Researcher: How can a minibinder cover a largely nonpolar helix face while accommodating the charged and polar groups around it? That is the problem at this site on a Roadblock/LAMTOR2 domain-containing protein from Gammaproteobacteria.

The target sequence is: MTESFNQVFSDIESKLKHVKVLNLTTADGFPLFTQCIDGFDIETDKLSAVTSSLTALSKAAAKQLLTSQFESTCIETDKGLLYMIQTNYQDKQCILSMLSGDKPNLAQIRYFMNKLAKYIETATLSADK

The starting binder is: DSEDERIIFELQYLFAELLIALANGSPEAEEIIKRLISIAEKFPDSDELIKSLKRLEEVIRSQ

Backbone model:
């Protein structure tokens, strides 16, 4: 069953306040799907390349400093939060990322992003409305 | 082992500087990426990181 990425975004937006962007990109930095709130402008290629590079560095750090497997990372700022989690889409390694606005609830974000990452592993997505 | 840890910390520091440069629209971003790639090449099992950094360099150059 095919679900639009717009519907995926709307669903997570209904459960989390202040979601601005949801993005799925390949591990080497090529965007697959991006959805934003109305009026929010973001450079999709730049977002995908930054998140893939940061994830790759975080994976290296987890291996070398903690002898552990990477799960997720985030960047917290005074204006919002960028959350990144590894997943797979159609047997490709991917990064699911979300940009949240002011005063994010990190625990809720982690919970729903983990659920969404698992859903994506078996989903078929479309860019259609 | 200890050298690998120092390399990882240096990469993390430079990546933080890169994010600041990108946020400010600074022309230094490309130079920082080149330095990150150079350092990553000294690190074993860095192929994935190097590919990602080269993609980011390409995206920034196309702006």
């Amino acid at each position: 069953m095919t679900e639009s990425f717009n519907q995926v975004f709307s669903d997570i937006e209904s459960k989390l306040k202040h979601v601005k962007v949801l993005n799925l990109t390949t591990a080497d930095g090529f965007p697959l799907f991006t959805q934003c709130i109305d009026g929010f402008d973001i450079e999709t290629d730049k977002l995908s390349a930054v998140t893939s590079s940061l994830t790759a560095l975080s994976k290296a750090a987890a291996k070398q400093l903690l002898t552990s497997q990477f799960e997720s990372t985030c960047i917290e700022t005074d204006k919002g939060l960028l959350y990144m989690i590894q997943t797979n889409y159609q047997d490709k390694q991917c990064i699911l990322s979300m940009l949240s606005g002011d005063k994010p609830n990190l625990a809720q974000i982690r919970y729903f992003m983990n659920k969404l990452a698992k859903y994506i592993e078996t989903a078929t997505l479309s860019a259609d409305k | 082992d200890s050298e690998d840890e120092r390399i990882i910390f240096e990469l993390q520091y430079l990546f933080a500087e890169l994010l600041i440069a990108l946020a400010n629209g600074s022309p230094e971003a490309e130079e920082i990426i080149k330095r990150l790639i150079s350092i990553a090449e000294k690190f074993p099992d860095s192929d994935e990181l190097i590919k990602s950094l080269k993609r980011l360099e390409e995206v920034i150059r196309s702006q």

Modeller: All structures and binding outcomes here come from computed models of the complex, and none is measured.

Researcher: What does E5I/L49W/V59D do? The binder's Glu5 touches target Leu65, its Leu49 meets target Ala56 and Leu57, and its Val59 meets target Asp45 and Lys46.

Modeller: The modelled interface deteriorates, and no reliable binding position emerges. Tryptophan may crowd the target helix, and aspartate may repel target Asp45, but the effects cannot be separated.

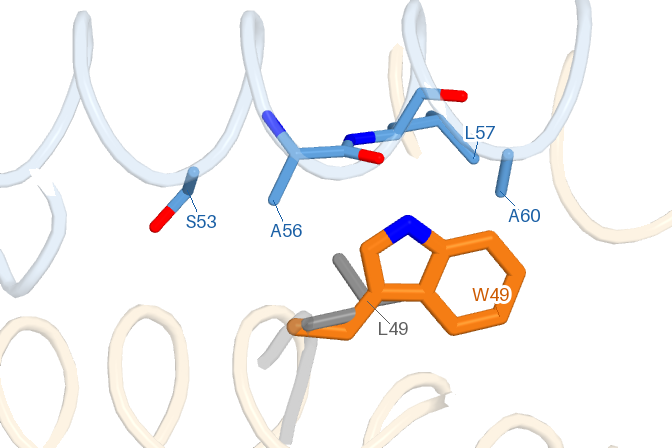
L49W overlaid on the earlier pose near target Ser53, Ala56, Leu57 and Ala60, with the old side chain gray, the new orange and target residues blue. Here and below, any dashes link polar atoms that lie close in one sampled model; the text counts only contacts that most of the models share.

Researcher: What about F43N? This binder loop phenylalanine only grazes target Ala60 and Gln64.

Modeller: Predicted binding is essentially unchanged, so the starting design stays. Asn43 brushes target Gln64, while binder Asp45 and Leu49 add packing with target Lys63 and Ser53, respectively. The ring probably contributes little here.

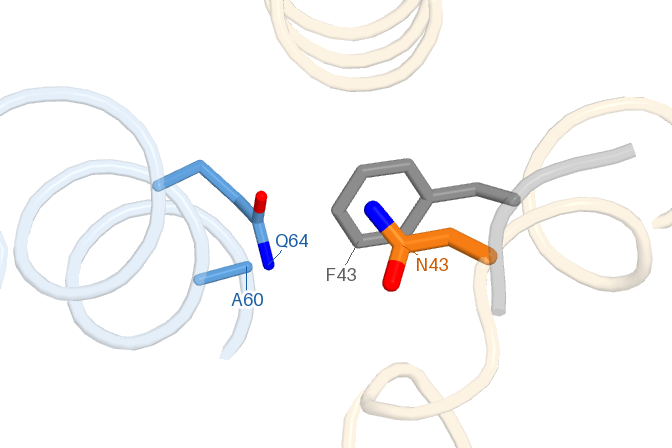
F43N beside target Ala60 and Gln64.

Researcher: And I8L/F43L/L56D? Besides that loop position, it changes Ile8 in binder helix 1, against target Ala60, Ala61 and Gln64, and Leu56 in helix 3, against target Ala49 and Val50.

Modeller: This candidate is predicted to bind worse, and its placement is uncertain. Burying aspartate against nonpolar side chains is one plausible cost, though the other swaps may contribute.

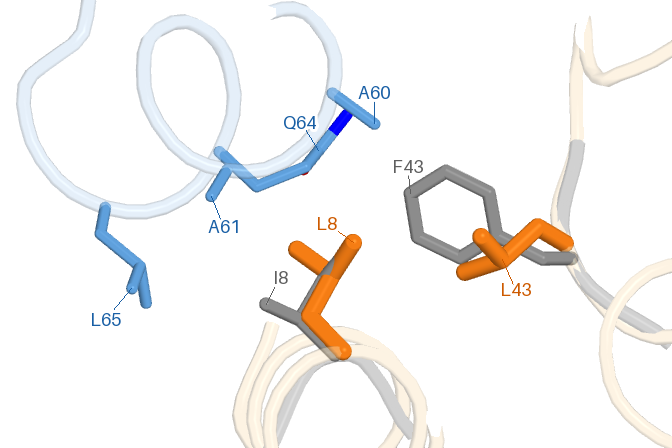
I8L/F43L overlaid on the earlier pose near target Ala60, Ala61, Gln64 and Leu65.

Researcher: How does I8D/F43L/L56F fare, replacing those same residues?

Modeller: It brings a large predicted loss, with no dependable docking arrangement. Charge would now face the target's alanines, and phenylalanine may fit poorly where leucine sat.

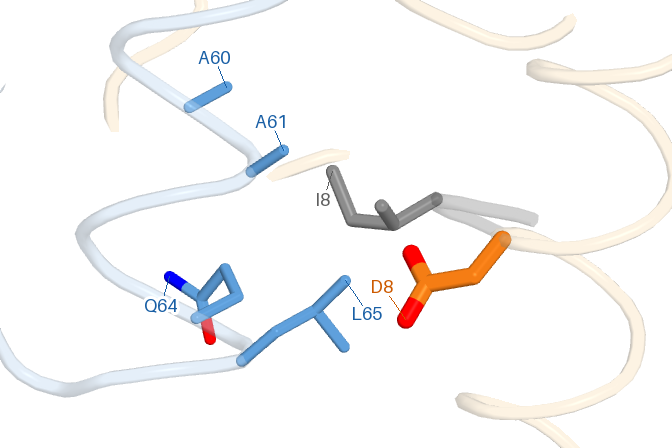
I8D overlaid on the earlier pose near target Ala60, Ala61, Gln64 and Leu65.

Researcher: What about D4N? Asp4, in binder helix 1, hardly reaches target Gln64.

Modeller: The modelled interface improves, making this the best design so far. Asn4 hydrogen-bonds to target Gln64 and rests against it, and binder Lys51 gains contact with target Asp28. An amide can both donate and accept hydrogen bonds, which may suit glutamine better than a carboxylate does.

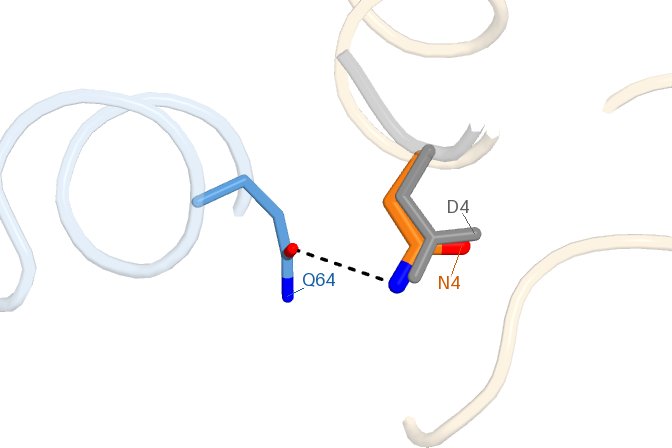
D4N beside target Gln64.

Researcher: From there, what does N4Q/F15H/E30V do? Asn4 holds that hydrogen bond, binder Phe15 lies across target Ser53, Leu54 and Leu57, and Glu30, in binder helix 2, has no consistent target partner.

Modeller: The modelled interaction gets much weaker, and the binder cannot be placed reliably. Lengthening the amide could disrupt its bond, and histidine is less hydrophobic than phenylalanine, but no single swap can be blamed.

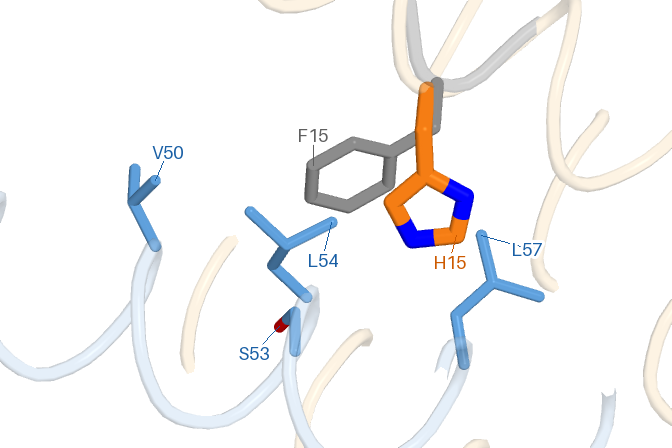
F15H overlaid on the earlier pose near target Val50, Ser53, Leu54 and Leu57.

Researcher: And S52A? The binder's Ser52, in helix 3, hydrogen-bonds to the backbone of target Ala27 and sits against target Ser52 and Ser53.

Modeller: The predicted effect is positive, and S52A joins D4N. Alanine gives up the Ala27 bond but keeps the packing and a backbone hydrogen bond to target Ser53, while binder Arg55 gains contact with target Asp28. Alanine favors helices, and the hydroxyl may not have repaid the cost of shedding water.

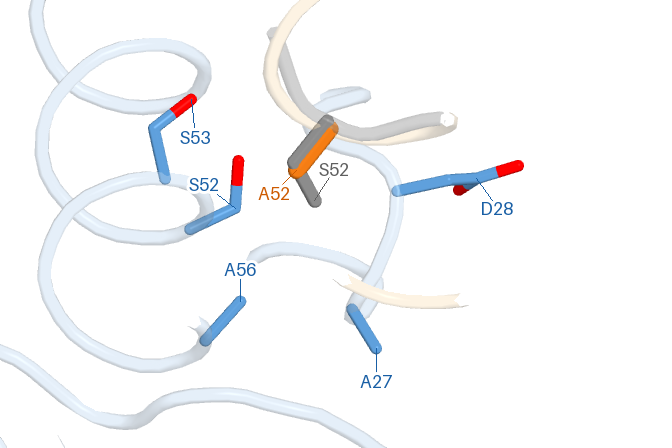
S52A among target Ala27, Asp28, Ser52, Ser53 and Ala56.

Researcher: What does I8L do alone? Binder Ile8 now touches target Ala60, Ala61, Gln64 and Leu65.

Modeller: It is predicted to bind worse than the best design so far. Leucine loses target Leu65 while retaining the rest, suggesting that isoleucine's branching fits this surface more closely.

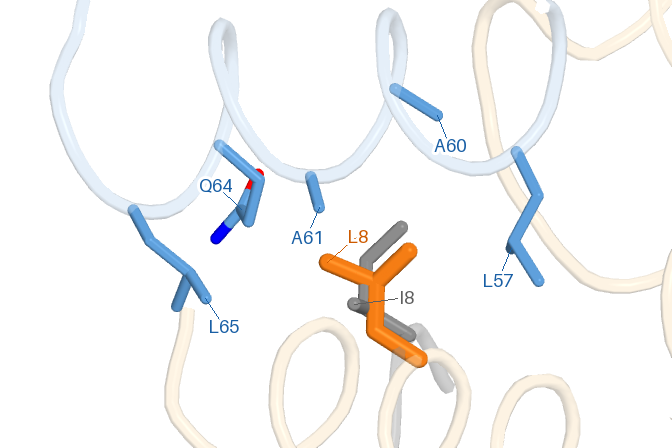
I8L with target Leu57, Ala60, Ala61, Gln64 and Leu65.

Researcher: And L11A, a turn along the binder helix, where leucine meets target Leu57?

Modeller: The predicted effect is negative. Alanine still reaches Leu57, but binder Asn4 and Phe43 lose their packing against target Gln64. Leucine's bulk probably buries more surface and helps seat the helix.

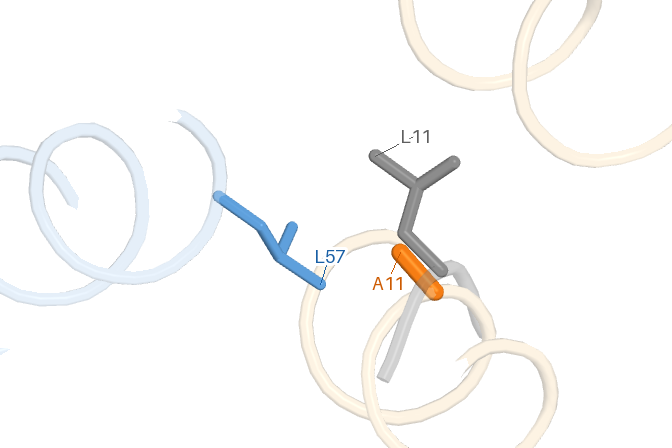
L11A beside target Leu57.

Researcher: What about F9V/D45Q/Q63E? Binder Phe9 touches target Leu65. In the binder's loops, Asp45 forms a salt bridge with target Lys63, and Gln63 hydrogen-bonds to target Glu43 and Lys46.

Modeller: The modelled interface deteriorates. Val9 has no lasting contact, Gln45 only skims target Lys63, and binder Lys51 loses its packing with target Asp28. Glu63 gains a salt bridge to target Lys46 but sits near the like charge of target Glu43. Together these costs seem to outweigh the new bridge.

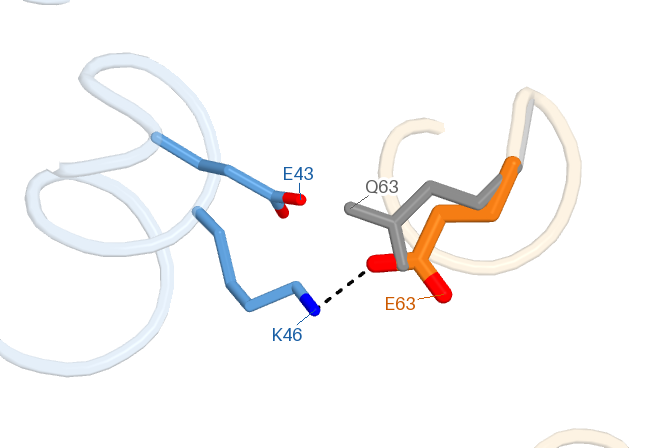
Q63E with target Glu43 and Lys46.

Researcher: How about K51R, where the lysine in binder helix 3 leans on target Asp28?

Modeller: The predicted effect is neutral, and lysine stays. Arginine makes a salt bridge with Asp28, but competition from water may leave little net benefit.

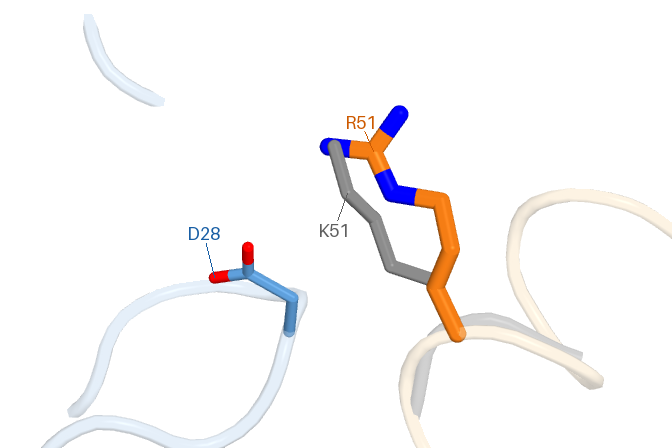
K51R beside target Asp28.

Researcher: What does F15S do to the binder, replacing the ring over target Ser53, Leu54 and Leu57?

Modeller: The candidate is predicted to bind far worse and has no trustworthy bound arrangement. Serine is probably too small and polar to cover those leucines.

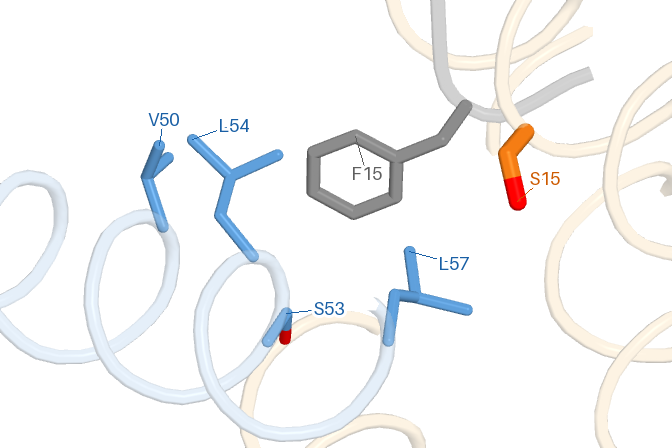
F15S with target Val50, Ser53, Leu54 and Leu57.

Researcher: And E5D/F9V/L49M? Binder Glu5 and Phe9 both touch target Leu65, while binder Leu49 contacts target Ala56 and Leu57.

Modeller: There is a large predicted loss, and the new contacts are too uncertain to read. The shorter side chains might uncover Leu65, and flexible methionine might pack less snugly, but their shares are unknown.

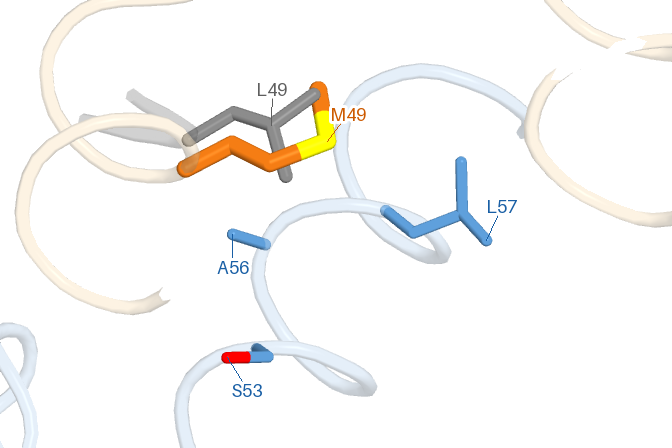
L49M with target Ser53, Ala56 and Leu57.

Researcher: What about L56V, at the binder leucine facing target Ala49 and Val50?

Modeller: The modelled interface deteriorates sharply, leaving no well-defined complex. Valine is shorter and less favorable in a helix. Candidates with aspartate or phenylalanine here also lose ground, albeit alongside other swaps, so leucine's particular shape may matter.

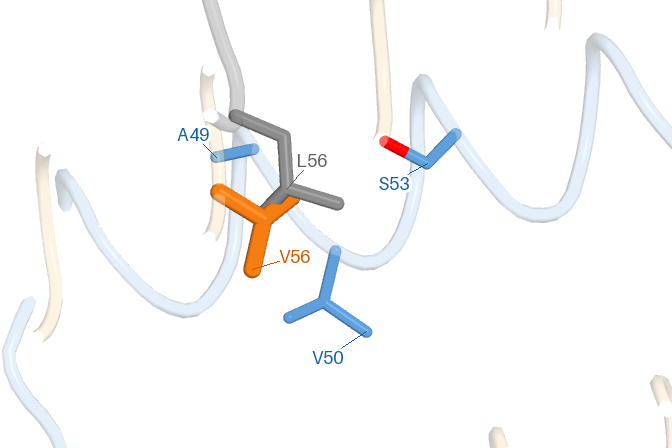
L56V with target Ala49, Val50 and Ser53.

Researcher: And E48L? Glu48, in binder helix 3, forms a salt bridge with target Lys59.

Modeller: The modelled interaction gets weaker. Leucine lies against target Ala27 and Asp28 instead. Binder Ala52 also gains contact with Asp28, while binder Lys51 and Arg55 lose their packing there. Nonpolar contact beside an acid seems a poor exchange for the charge pair.

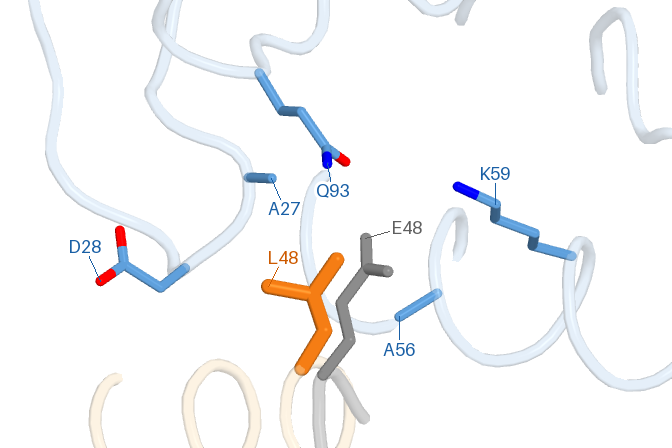
E48L among target Ala27, Asp28, Ala56, Lys59 and Gln93.

Researcher: What does D45E do, at the binder aspartate paired with target Lys63?

Modeller: Predicted binding holds level, so aspartate stays. Glutamate makes the same salt bridge, suggesting that this loop accommodates either length.

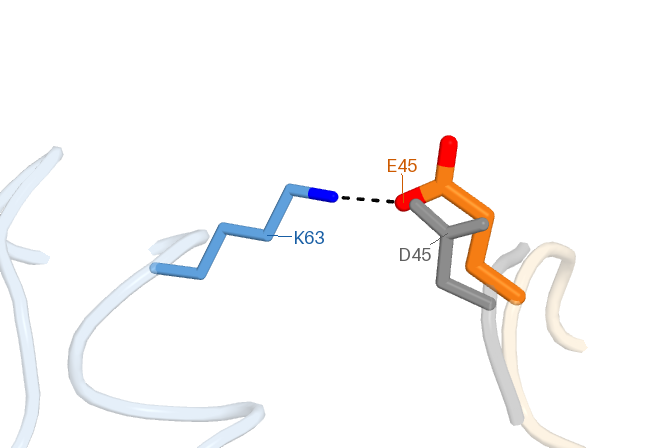
D45E beside target Lys63.

Researcher: How does E5T/Q12I/F15H fare? Along binder helix 1, Glu5 touches target Leu65, Gln12 touches target Leu57, and Phe15 covers target Ser53, Leu54 and Leu57.

Modeller: It gives a predicted gain and becomes the best design so far. Thr5 hydrogen-bonds to target Gln64, Ile12 rests on target Leu57, and His15 keeps the ring's contacts while hydrogen-bonding to target Ser53. Binder Asp1 adds a backbone hydrogen bond with target Gln64, and binder Leu19 reaches target Val50 and Leu54. Binder Asn4 loses its packing, and binder Ala52 its backbone bond.

Histidine may supply coverage that serine cannot, and isoleucine should suit a leucine neighbor. Yet F15H also appears in the much poorer N4Q/F15H/E30V candidate, so the credit belongs to the combination.

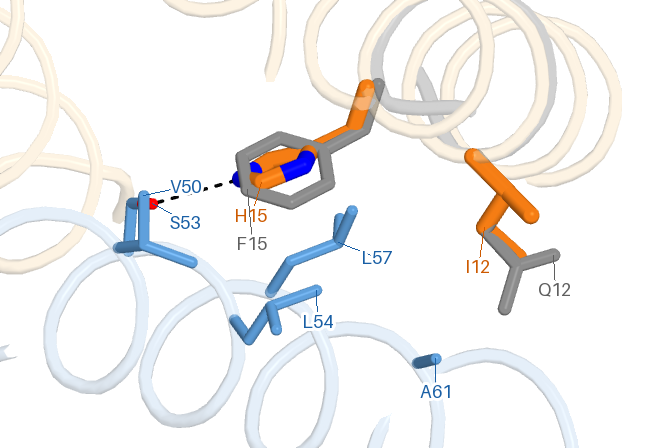
Q12I/F15H with target Val50, Ser53, Leu54, Leu57 and Ala61.

Researcher: And N24Q? Asn24, in binder helix 1, makes no regular contact with the target.

Modeller: The modelled interaction is about the same, and the swap is not kept. Glutamine finds no steady partner either, probably because it lies too far away.

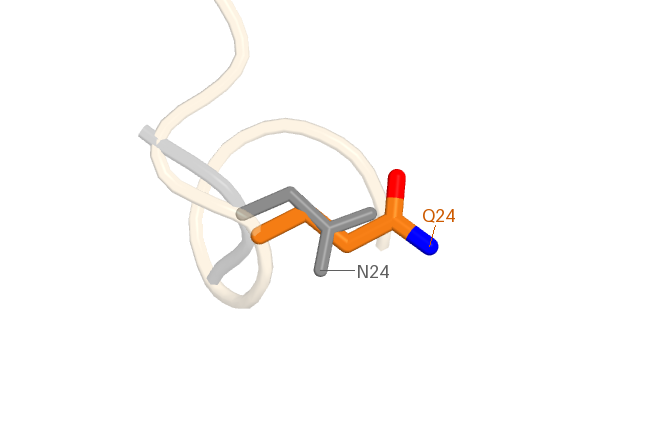
N24Q, with no target residue near enough to draw.

Researcher: Which design is best overall?

Modeller: The one carrying D4N/E5T/Q12I/F15H/S52A. It has a confidently modelled interface and is predicted to bind far better than the start.

Its sequence is: DSENTRIIFELIYLHAELLIALANGSPEAEEIIKRLISIAEKFPDSDELIKALKRLEEVIRSQ

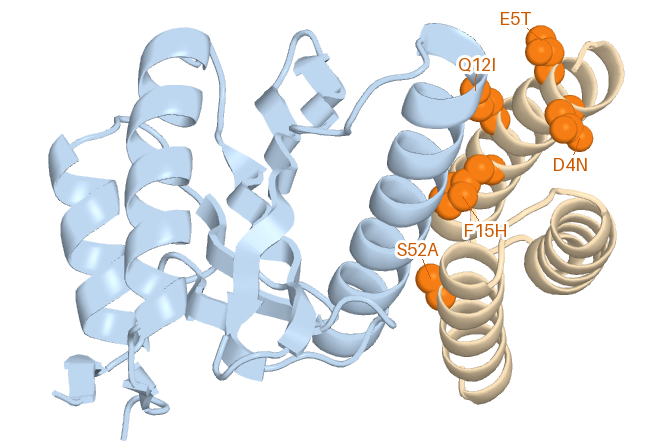
The whole final complex, with the target pale blue, the binder pale orange and side chains that differ from the start as orange spheres.

Researcher: What does this target want from a binder?

Modeller: The predictions favor closely fitted nonpolar side chains along the target helix from Ala49 to Leu65, supplied by binder Ile8, Phe9, Leu11, Ile12, Leu19, Leu49 and Leu56. Single swaps support Ile8, Leu11 and Leu56 most directly, along with alanine at binder position 52. Position 15 appears to need a ring, either phenylalanine or, in the company of Thr5 and Ile12, histidine.

Around that core, they favor neutral polar residues at binder positions 4 and 5 near target Gln64, and acids at 45 and 48 facing target Lys63 and Lys59. The best model also pairs binder Lys51 and Arg55 with target Asp28 and Asp45, and binder Gln63 with target Glu43 and Lys46.

They argue against shrinking or rebranching the core residues at binder positions 8, 11, 15 and 56, and against trading the Glu48 salt bridge for nonpolar contact. Less certainly, since those swaps come in groups, they disfavor acids on the nonpolar face or next to the target's own acids.